We start with a 69-residue minibinder that lays its first helix along a largely hydrophobic patch of its target, with a loop and its third helix gathered alongside. The target is a UspA domain-containing protein from Gammaproteobacteria.

Here is the target: MFKTILIPVDLEEPAFAQPAIAVALRELDPNGGTLHLMTVMPGFASPLVASFFDPATVKKAHQAVDKHLVDFAAQQLPANVPHSLSVHQGHPAERIIKQAAAINADMIIMSAHHRSRLDSALLGSNSARVVERAQCSVMILRGDALKAT

And here is the starting binder: MSEEFRRFLAFLRRYLEEHAKDVRIKVEGFKGAKTEEEKEFWREFLKLAKKYGVPFVDPDGNVFILEEN

Structure prediction before any mutation:
Amino acid sequence: MFKTILIPVDLEEPAFAQPAIAVALRELDPNGGTLHLMTVMPGFASPLVASFFDPATVKKAHQAVDKHLVDFAAQQLPANVPHSLSVHQGHPAERIIKQAAAINADMIIMSAHHRSRLDSALLGSNSARVVERAQCSVMILRGDALKAT
Amino acid sequence: MSEEFRRFLAFLRRYLEEHAKDVRIKVEGFKGAKTEEEKEFWREFLKLAKKYGVPFVDPDGNVFILEEN
């Protein structure tokens, strides 16, 4: 049983988060366990991108993603599941690793998915980096696990 | 074009469908595009900005919309 499970969510492909949530709900400690759902928006923090947009635009975009993540969690999680949410900007693998350390996550659960029709056995670059560098256990859901629940 | 730029354009296309009026683009921003990859990103972004009527802001604070020819 795990006390703190981190689930990175790709809000552009939210269906891939459903199996991760299902596994997390099964593995979460019923006595004080909590889920942390996070998403990483593209790098508005990048100096090049920031040069195109005024600060108010960046703030409003972040707020829109905040609302989207809140709505997603409300739709996907049972009402009685303790959870917290965060939105980050930048490189997904780096932000996932940092957040896991910051919240003392026991487990990261994420999908090995591709936006193309490539074999699900291949790890995306973010998943591979998280497995390599995270300081906690990492569970990577692949083909059969993506369909099991 | 890099995967990071592609992710950003995909996010913008979706975001602009609902929030184009909330976006302000700095006119001088394109001067920061130095590599061919960055220039390609700017060209694709400009197409989206024209399509969705995104306002541009010059250094003096004037706001205008680029029109398609």

On the binder's first helix, F8 and F11 cover target P42 and F44, while the loop and third helix meet target F52 and F53. Every structure and outcome here is computed, and none has been tested by experiment. Each round makes one edit to the best binder so far, the incumbent.

Round one puts L12H on the binder, and predicted affinity decreases. In the first helix, L12 rests against target F53. The variant cannot be placed reliably, but a polar histidine plausibly suits that ring less well.

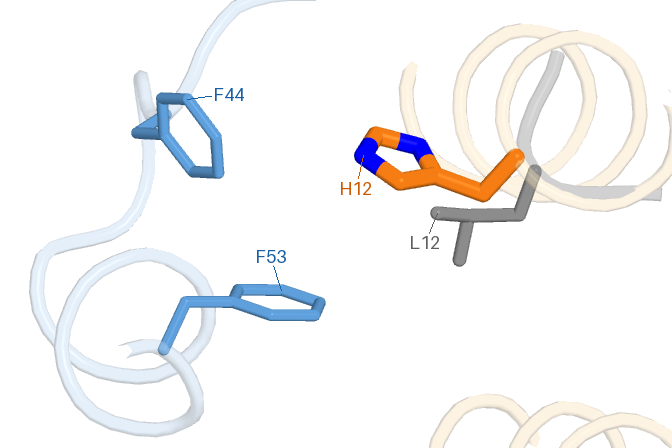
L12H is shown near target F44 and F53, with the old side chain gray, the new one orange and target residues blue. Each close-up shows one of several predicted models, with close polar atoms joined by dashes; the text goes by what most predictions agree on, which may be fewer bonds.

The binder with F11D should bind less avidly than the incumbent. F11 sits among target P42, F44 and V65. This pose is also uncertain, though burying a charge among nonpolar groups is usually costly.

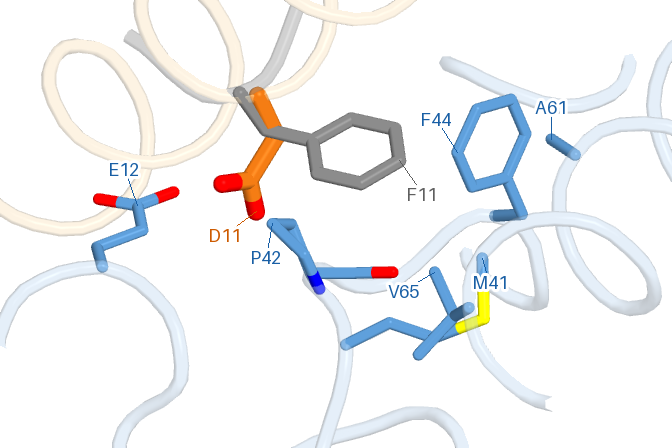
F11D is overlaid on the earlier design's pose, near target P42, F44 and V65.

Now, when it comes to D22E, modelled binding stays about where it was. At the end of the first helix, D22 forms a salt bridge with target K60, which the longer glutamate only grazes. That bridge appears dispensable.

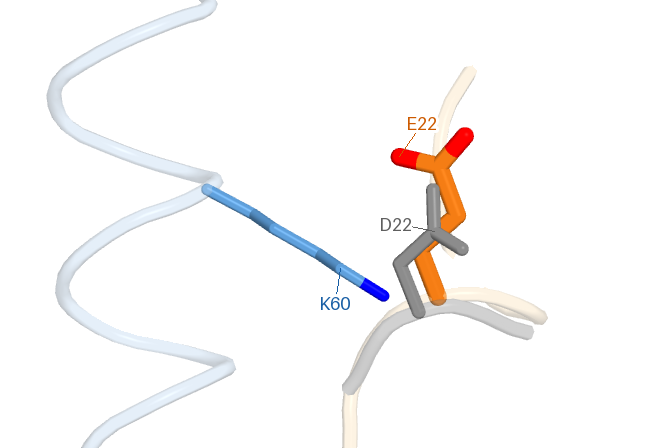
D22E is shown beside target K60.

Predicted affinity after A10R is improved. On the first helix, alanine hardly reaches target E12, whereas arginine forms a salt bridge with it as binder R14 loses its own. Binder R7 also gains hydrogen bonds to the backbone of target V40 and G90. These gains seem to outweigh the like charge of target R115 next to R10. We carry A10R forward.

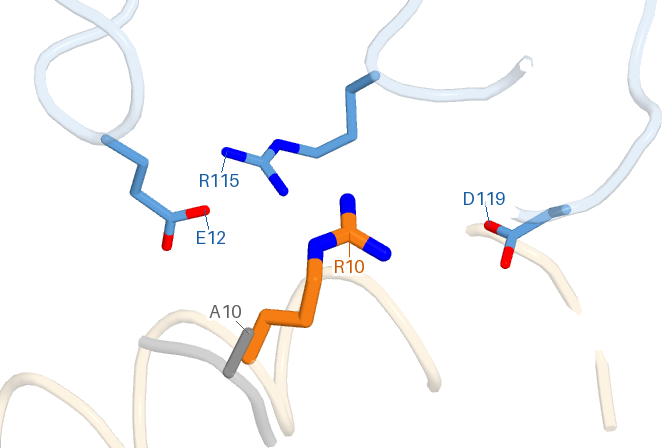
A10R appears with target E12, R115 and D119.

R7W is likely a wash. Also on the first helix, tryptophan gives up arginine's backbone hydrogen bonds but still lies against target P42 and P92, and now V40 and M41. Nonpolar contact may repay the loss.

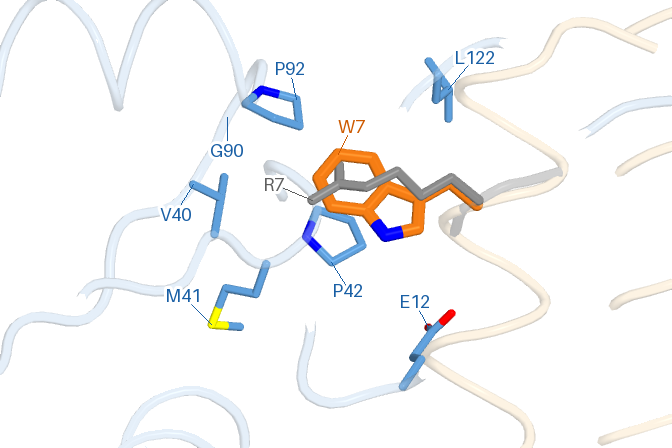
R7W is shown among target V40, M41, P42 and P92.

With R7A on the binder, computed affinity decreases. Alanine loses the same hydrogen bonds and retains only target P42, apparently offering too little surface in exchange.

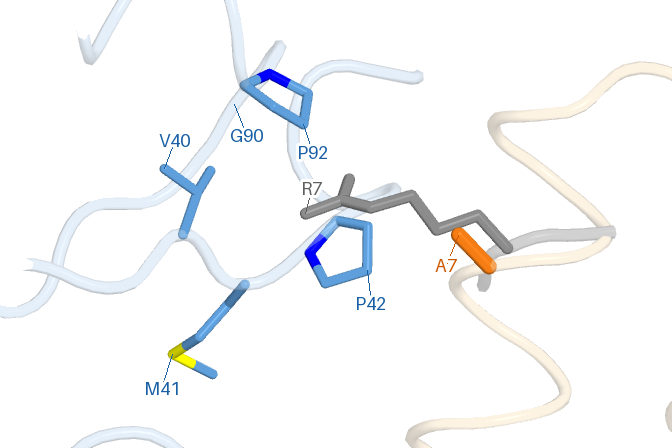
R7A appears with target V40, P42, G90 and P92.

The binder with F45L should bind more avidly than the incumbent. On the third helix, phenylalanine contacts target F52 and F53, while leucine keeps only F52. A smaller hydrophobic group may fit more comfortably, though the contacts alone do not explain the gain. F45L joins A10R in the incumbent.

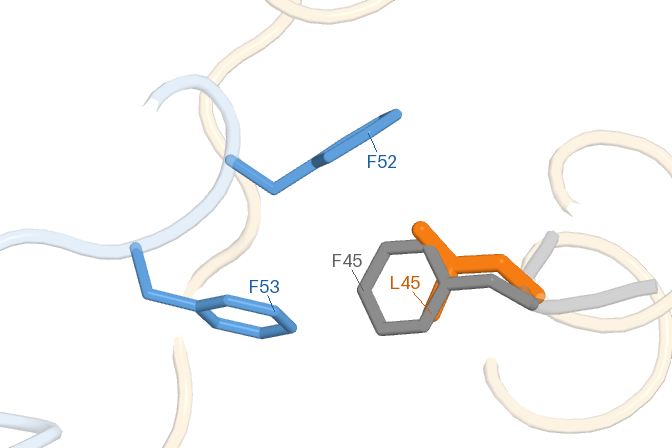
F45L is shown beside target F52 and F53.

When it comes to V23Y, predicted binding gets far worse. This loop valine nestles against target F53 and T57. Tyrosine leaves F53 and reaches target K60 and A61, while binder Y15 shifts from target A61 toward V65. The large ring probably crowds its neighbours.

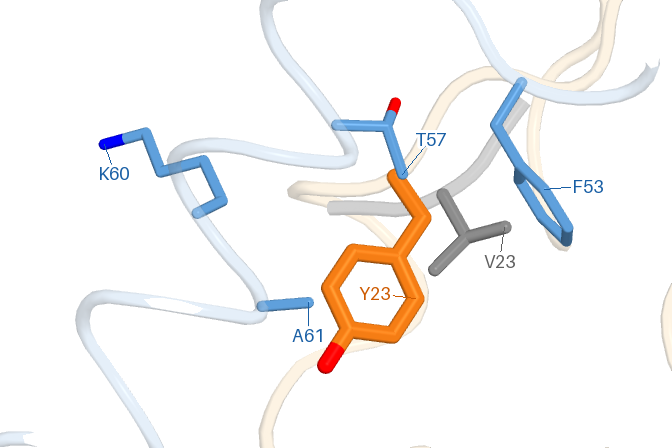
V23Y appears with target F53, T57, K60 and A61.

Expected affinity after E4V is reduced. Early in the first helix, glutamate only brushes target S46, and valine only brushes target H91. Such faint contacts leave the loss unexplained, although valine generally suits helices less well.

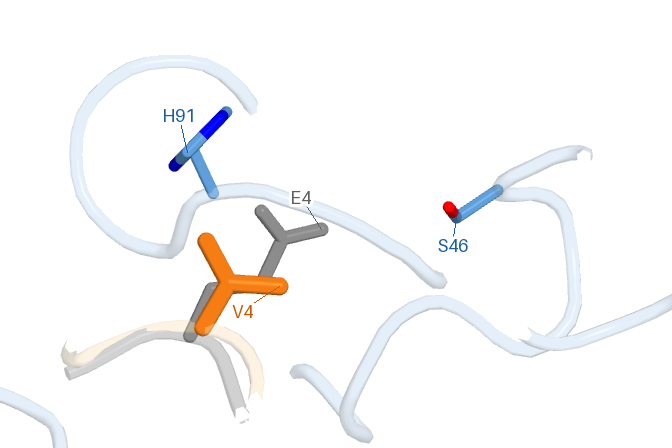
E4V is shown with target S46 and H91.

I25L likely makes little difference. In the loop, leucine keeps isoleucine's contact with target F52 and adds F53. Either hydrophobic shape seems to serve, and the incumbent stands.

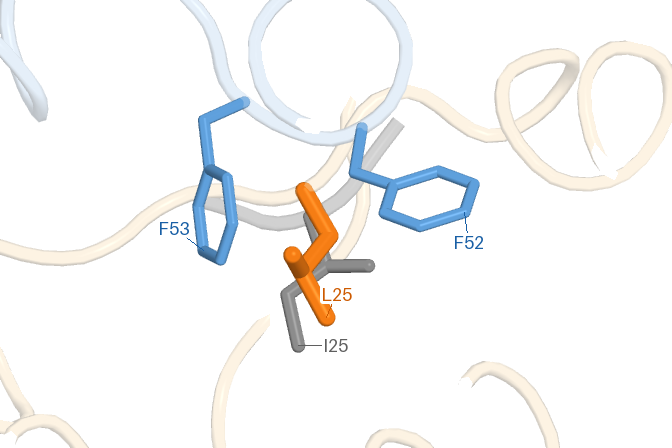
I25L appears beside target F52 and F53.

Put F41S on the binder, and predicted affinity roughly matches the incumbent's. From the third helix, F41 leans on target L48 and F52, which serine scarcely reaches. A contact can look substantial yet apparently contribute little.

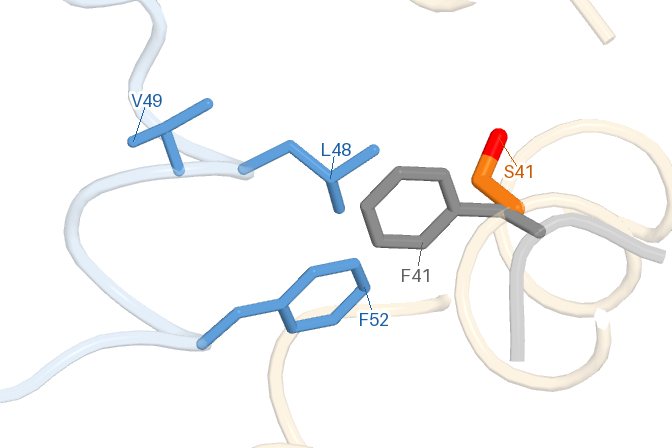
F41S is shown with target L48, V49 and F52.

The binder with K26R should bind about as avidly as the incumbent. Both residues join the loop to target F52 through a hydrogen bond between backbones, which needs no particular side chain. Arginine's added bonds to the backbone of target A50 and S51 bring no evident benefit.

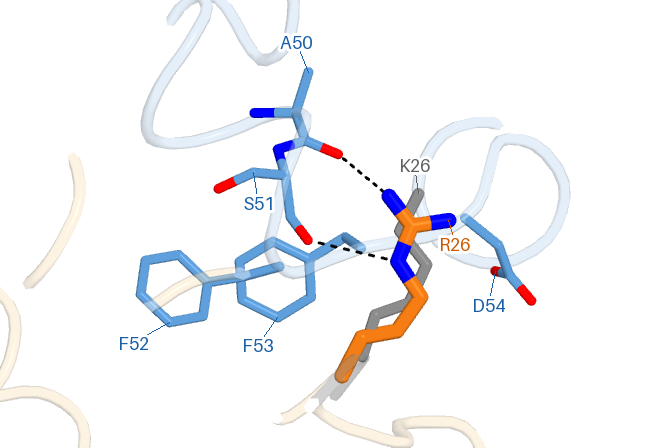
K26R appears with target A50, S51, F52 and F53.

Now take W42A, where modelled binding gets far better. The third helix's tryptophan presses against target F52. Alanine almost withdraws from that ring, and F30 on the binder's second helix gains contact with it. Removing bulk may let the binder settle more closely around F52. We keep W42A alongside A10R and F45L.

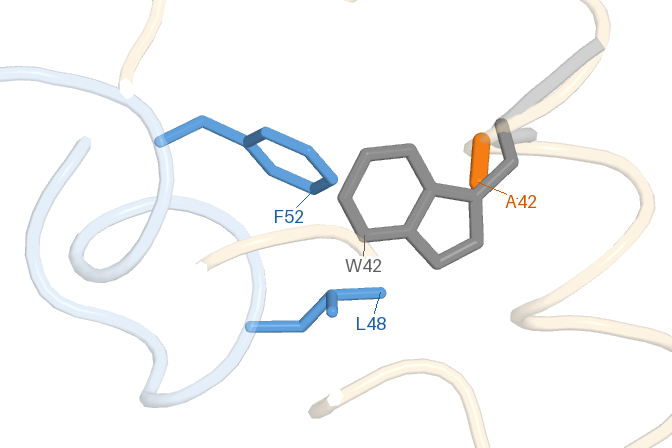
W42A is shown beside target L48 and F52.

Computed affinity after R24V is essentially unchanged. Both residues at this loop position merely skim target F52, F53 and T57, so there seems little to lose.

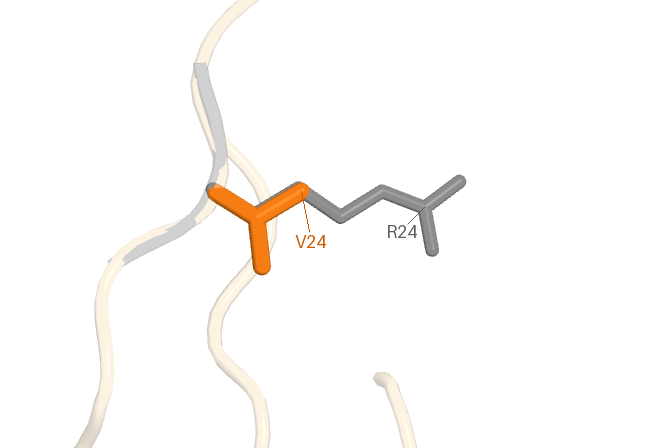
R24V is shown with no target residue close enough to draw.

A42T is likely a wash. Threonine makes fuller contact than alanine, meeting target L48 and F52. Both are much smaller than tryptophan, which fits the idea that this position benefits from less bulk. Alanine stays.

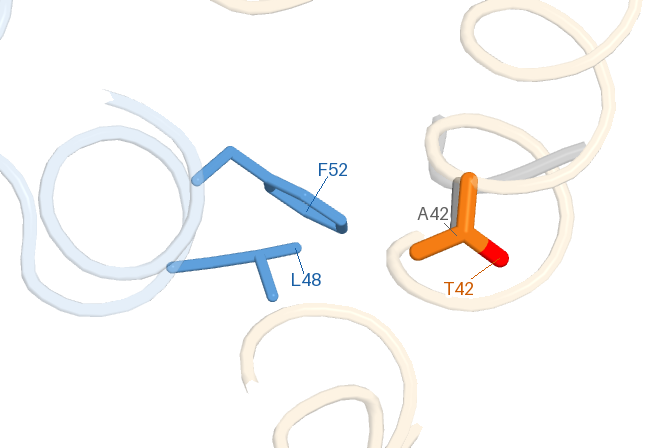
A42T appears beside target L48 and F52.

With F11L on the binder, predicted affinity falls far below the incumbent's. Here F11 spans target M41, P42, F44, A61 and V65, while leucine reaches only M41 and P42. Taken with the aspartate round, this suggests the site needs a side chain that is broad as well as hydrophobic.

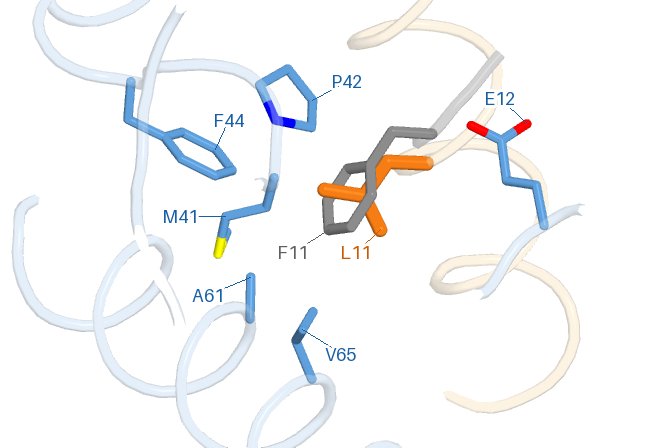
F11L is shown among target M41, P42, F44, A61 and V65.

The binder with A33V should hold the target about as well as the incumbent. This loop alanine grazes target L48, and valine grazes both L48 and F52. The position seems too peripheral for the extra bulk to matter.

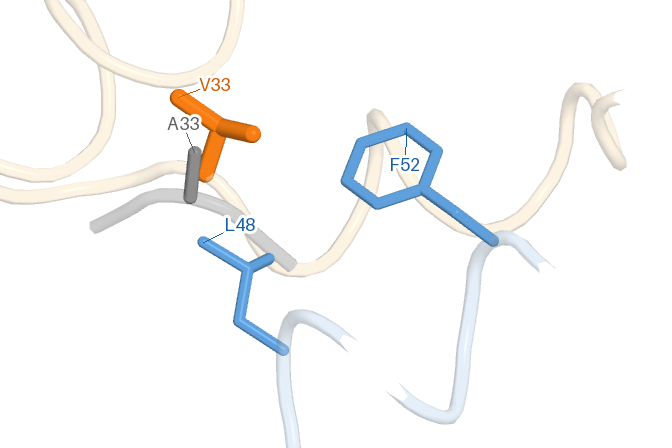
A33V appears with target L48 and F52.

As for G29A, expected binding stays about where it was. On the second helix, the added methyl group firms up faint contacts with target S51 and F52. There appears to be room for it, but no reward.

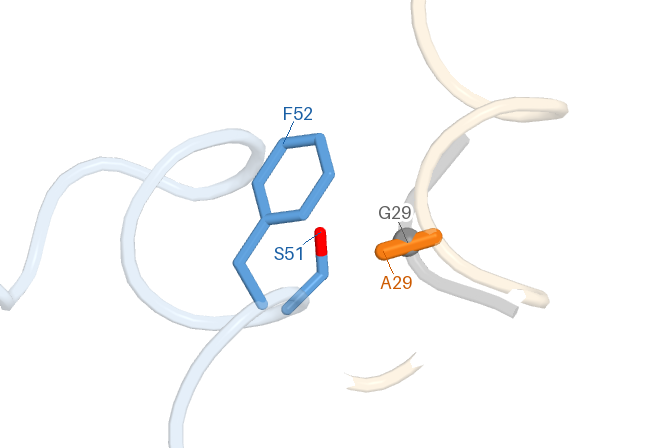
G29A is shown beside target S51 and F52.

Predicted affinity after R7Y is about the same. Tyrosine keeps the hydrogen bond to target V40, loses the one to G90, and lies against M41, P42, P92 and L122. Like tryptophan, it seems large enough to stand in for arginine, which the incumbent retains.

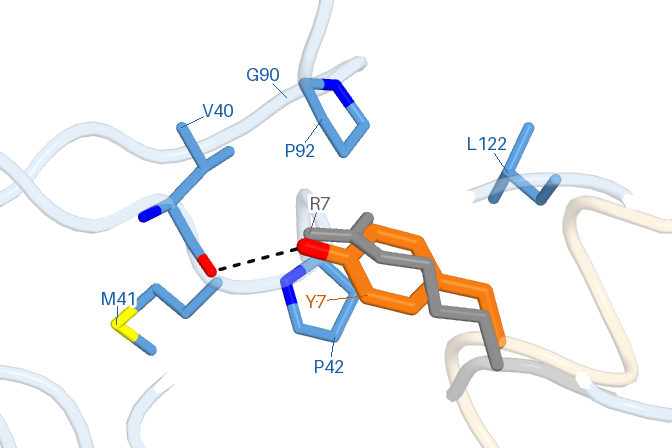
R7Y appears among target V40, M41, P42, P92 and L122.

The best design overall carries A10R, W42A and F45L. It is predicted to bind far better than the start, and its interface is modelled with confidence.

Here is its sequence: MSEEFRRFLRFLRRYLEEHAKDVRIKVEGFKGAKTEEEKEFARELLKLAKKYGVPFVDPDGNVFILEEN

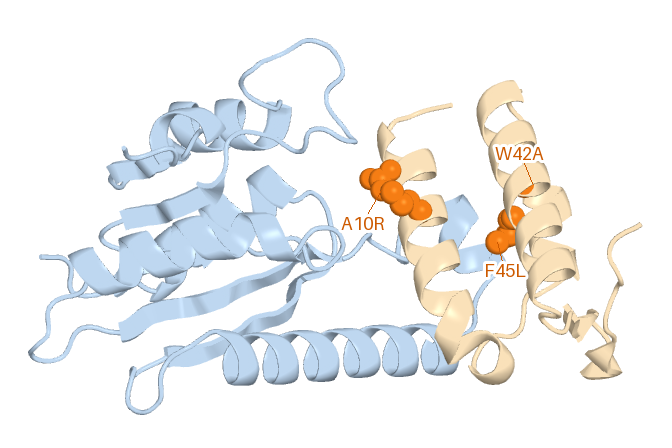
The whole final complex shows the target in pale blue, the binder in pale orange, and side chains that differ from the start as orange spheres.

So what does this target want? The predictions favor a first helix with a broad aromatic ring at binder position 11, beside F8 over target P42 and F44, and a hydrophobic leucine at 12. They favor arginine at 10 to pair with target E12, and a large side chain at 7 that reaches target P42 and P92. In the binder's loop, they favor a compact valine at 23 against target F53, with the backbone at 26 bonded to target F52.

Around F52, the predictions favor less bulk on the binder's third helix: alanine or threonine at 42, and leucine at 45. They argue against aspartate or leucine at binder position 11, histidine at 12, alanine at 7, valine at 4, and large rings at 23 and 42.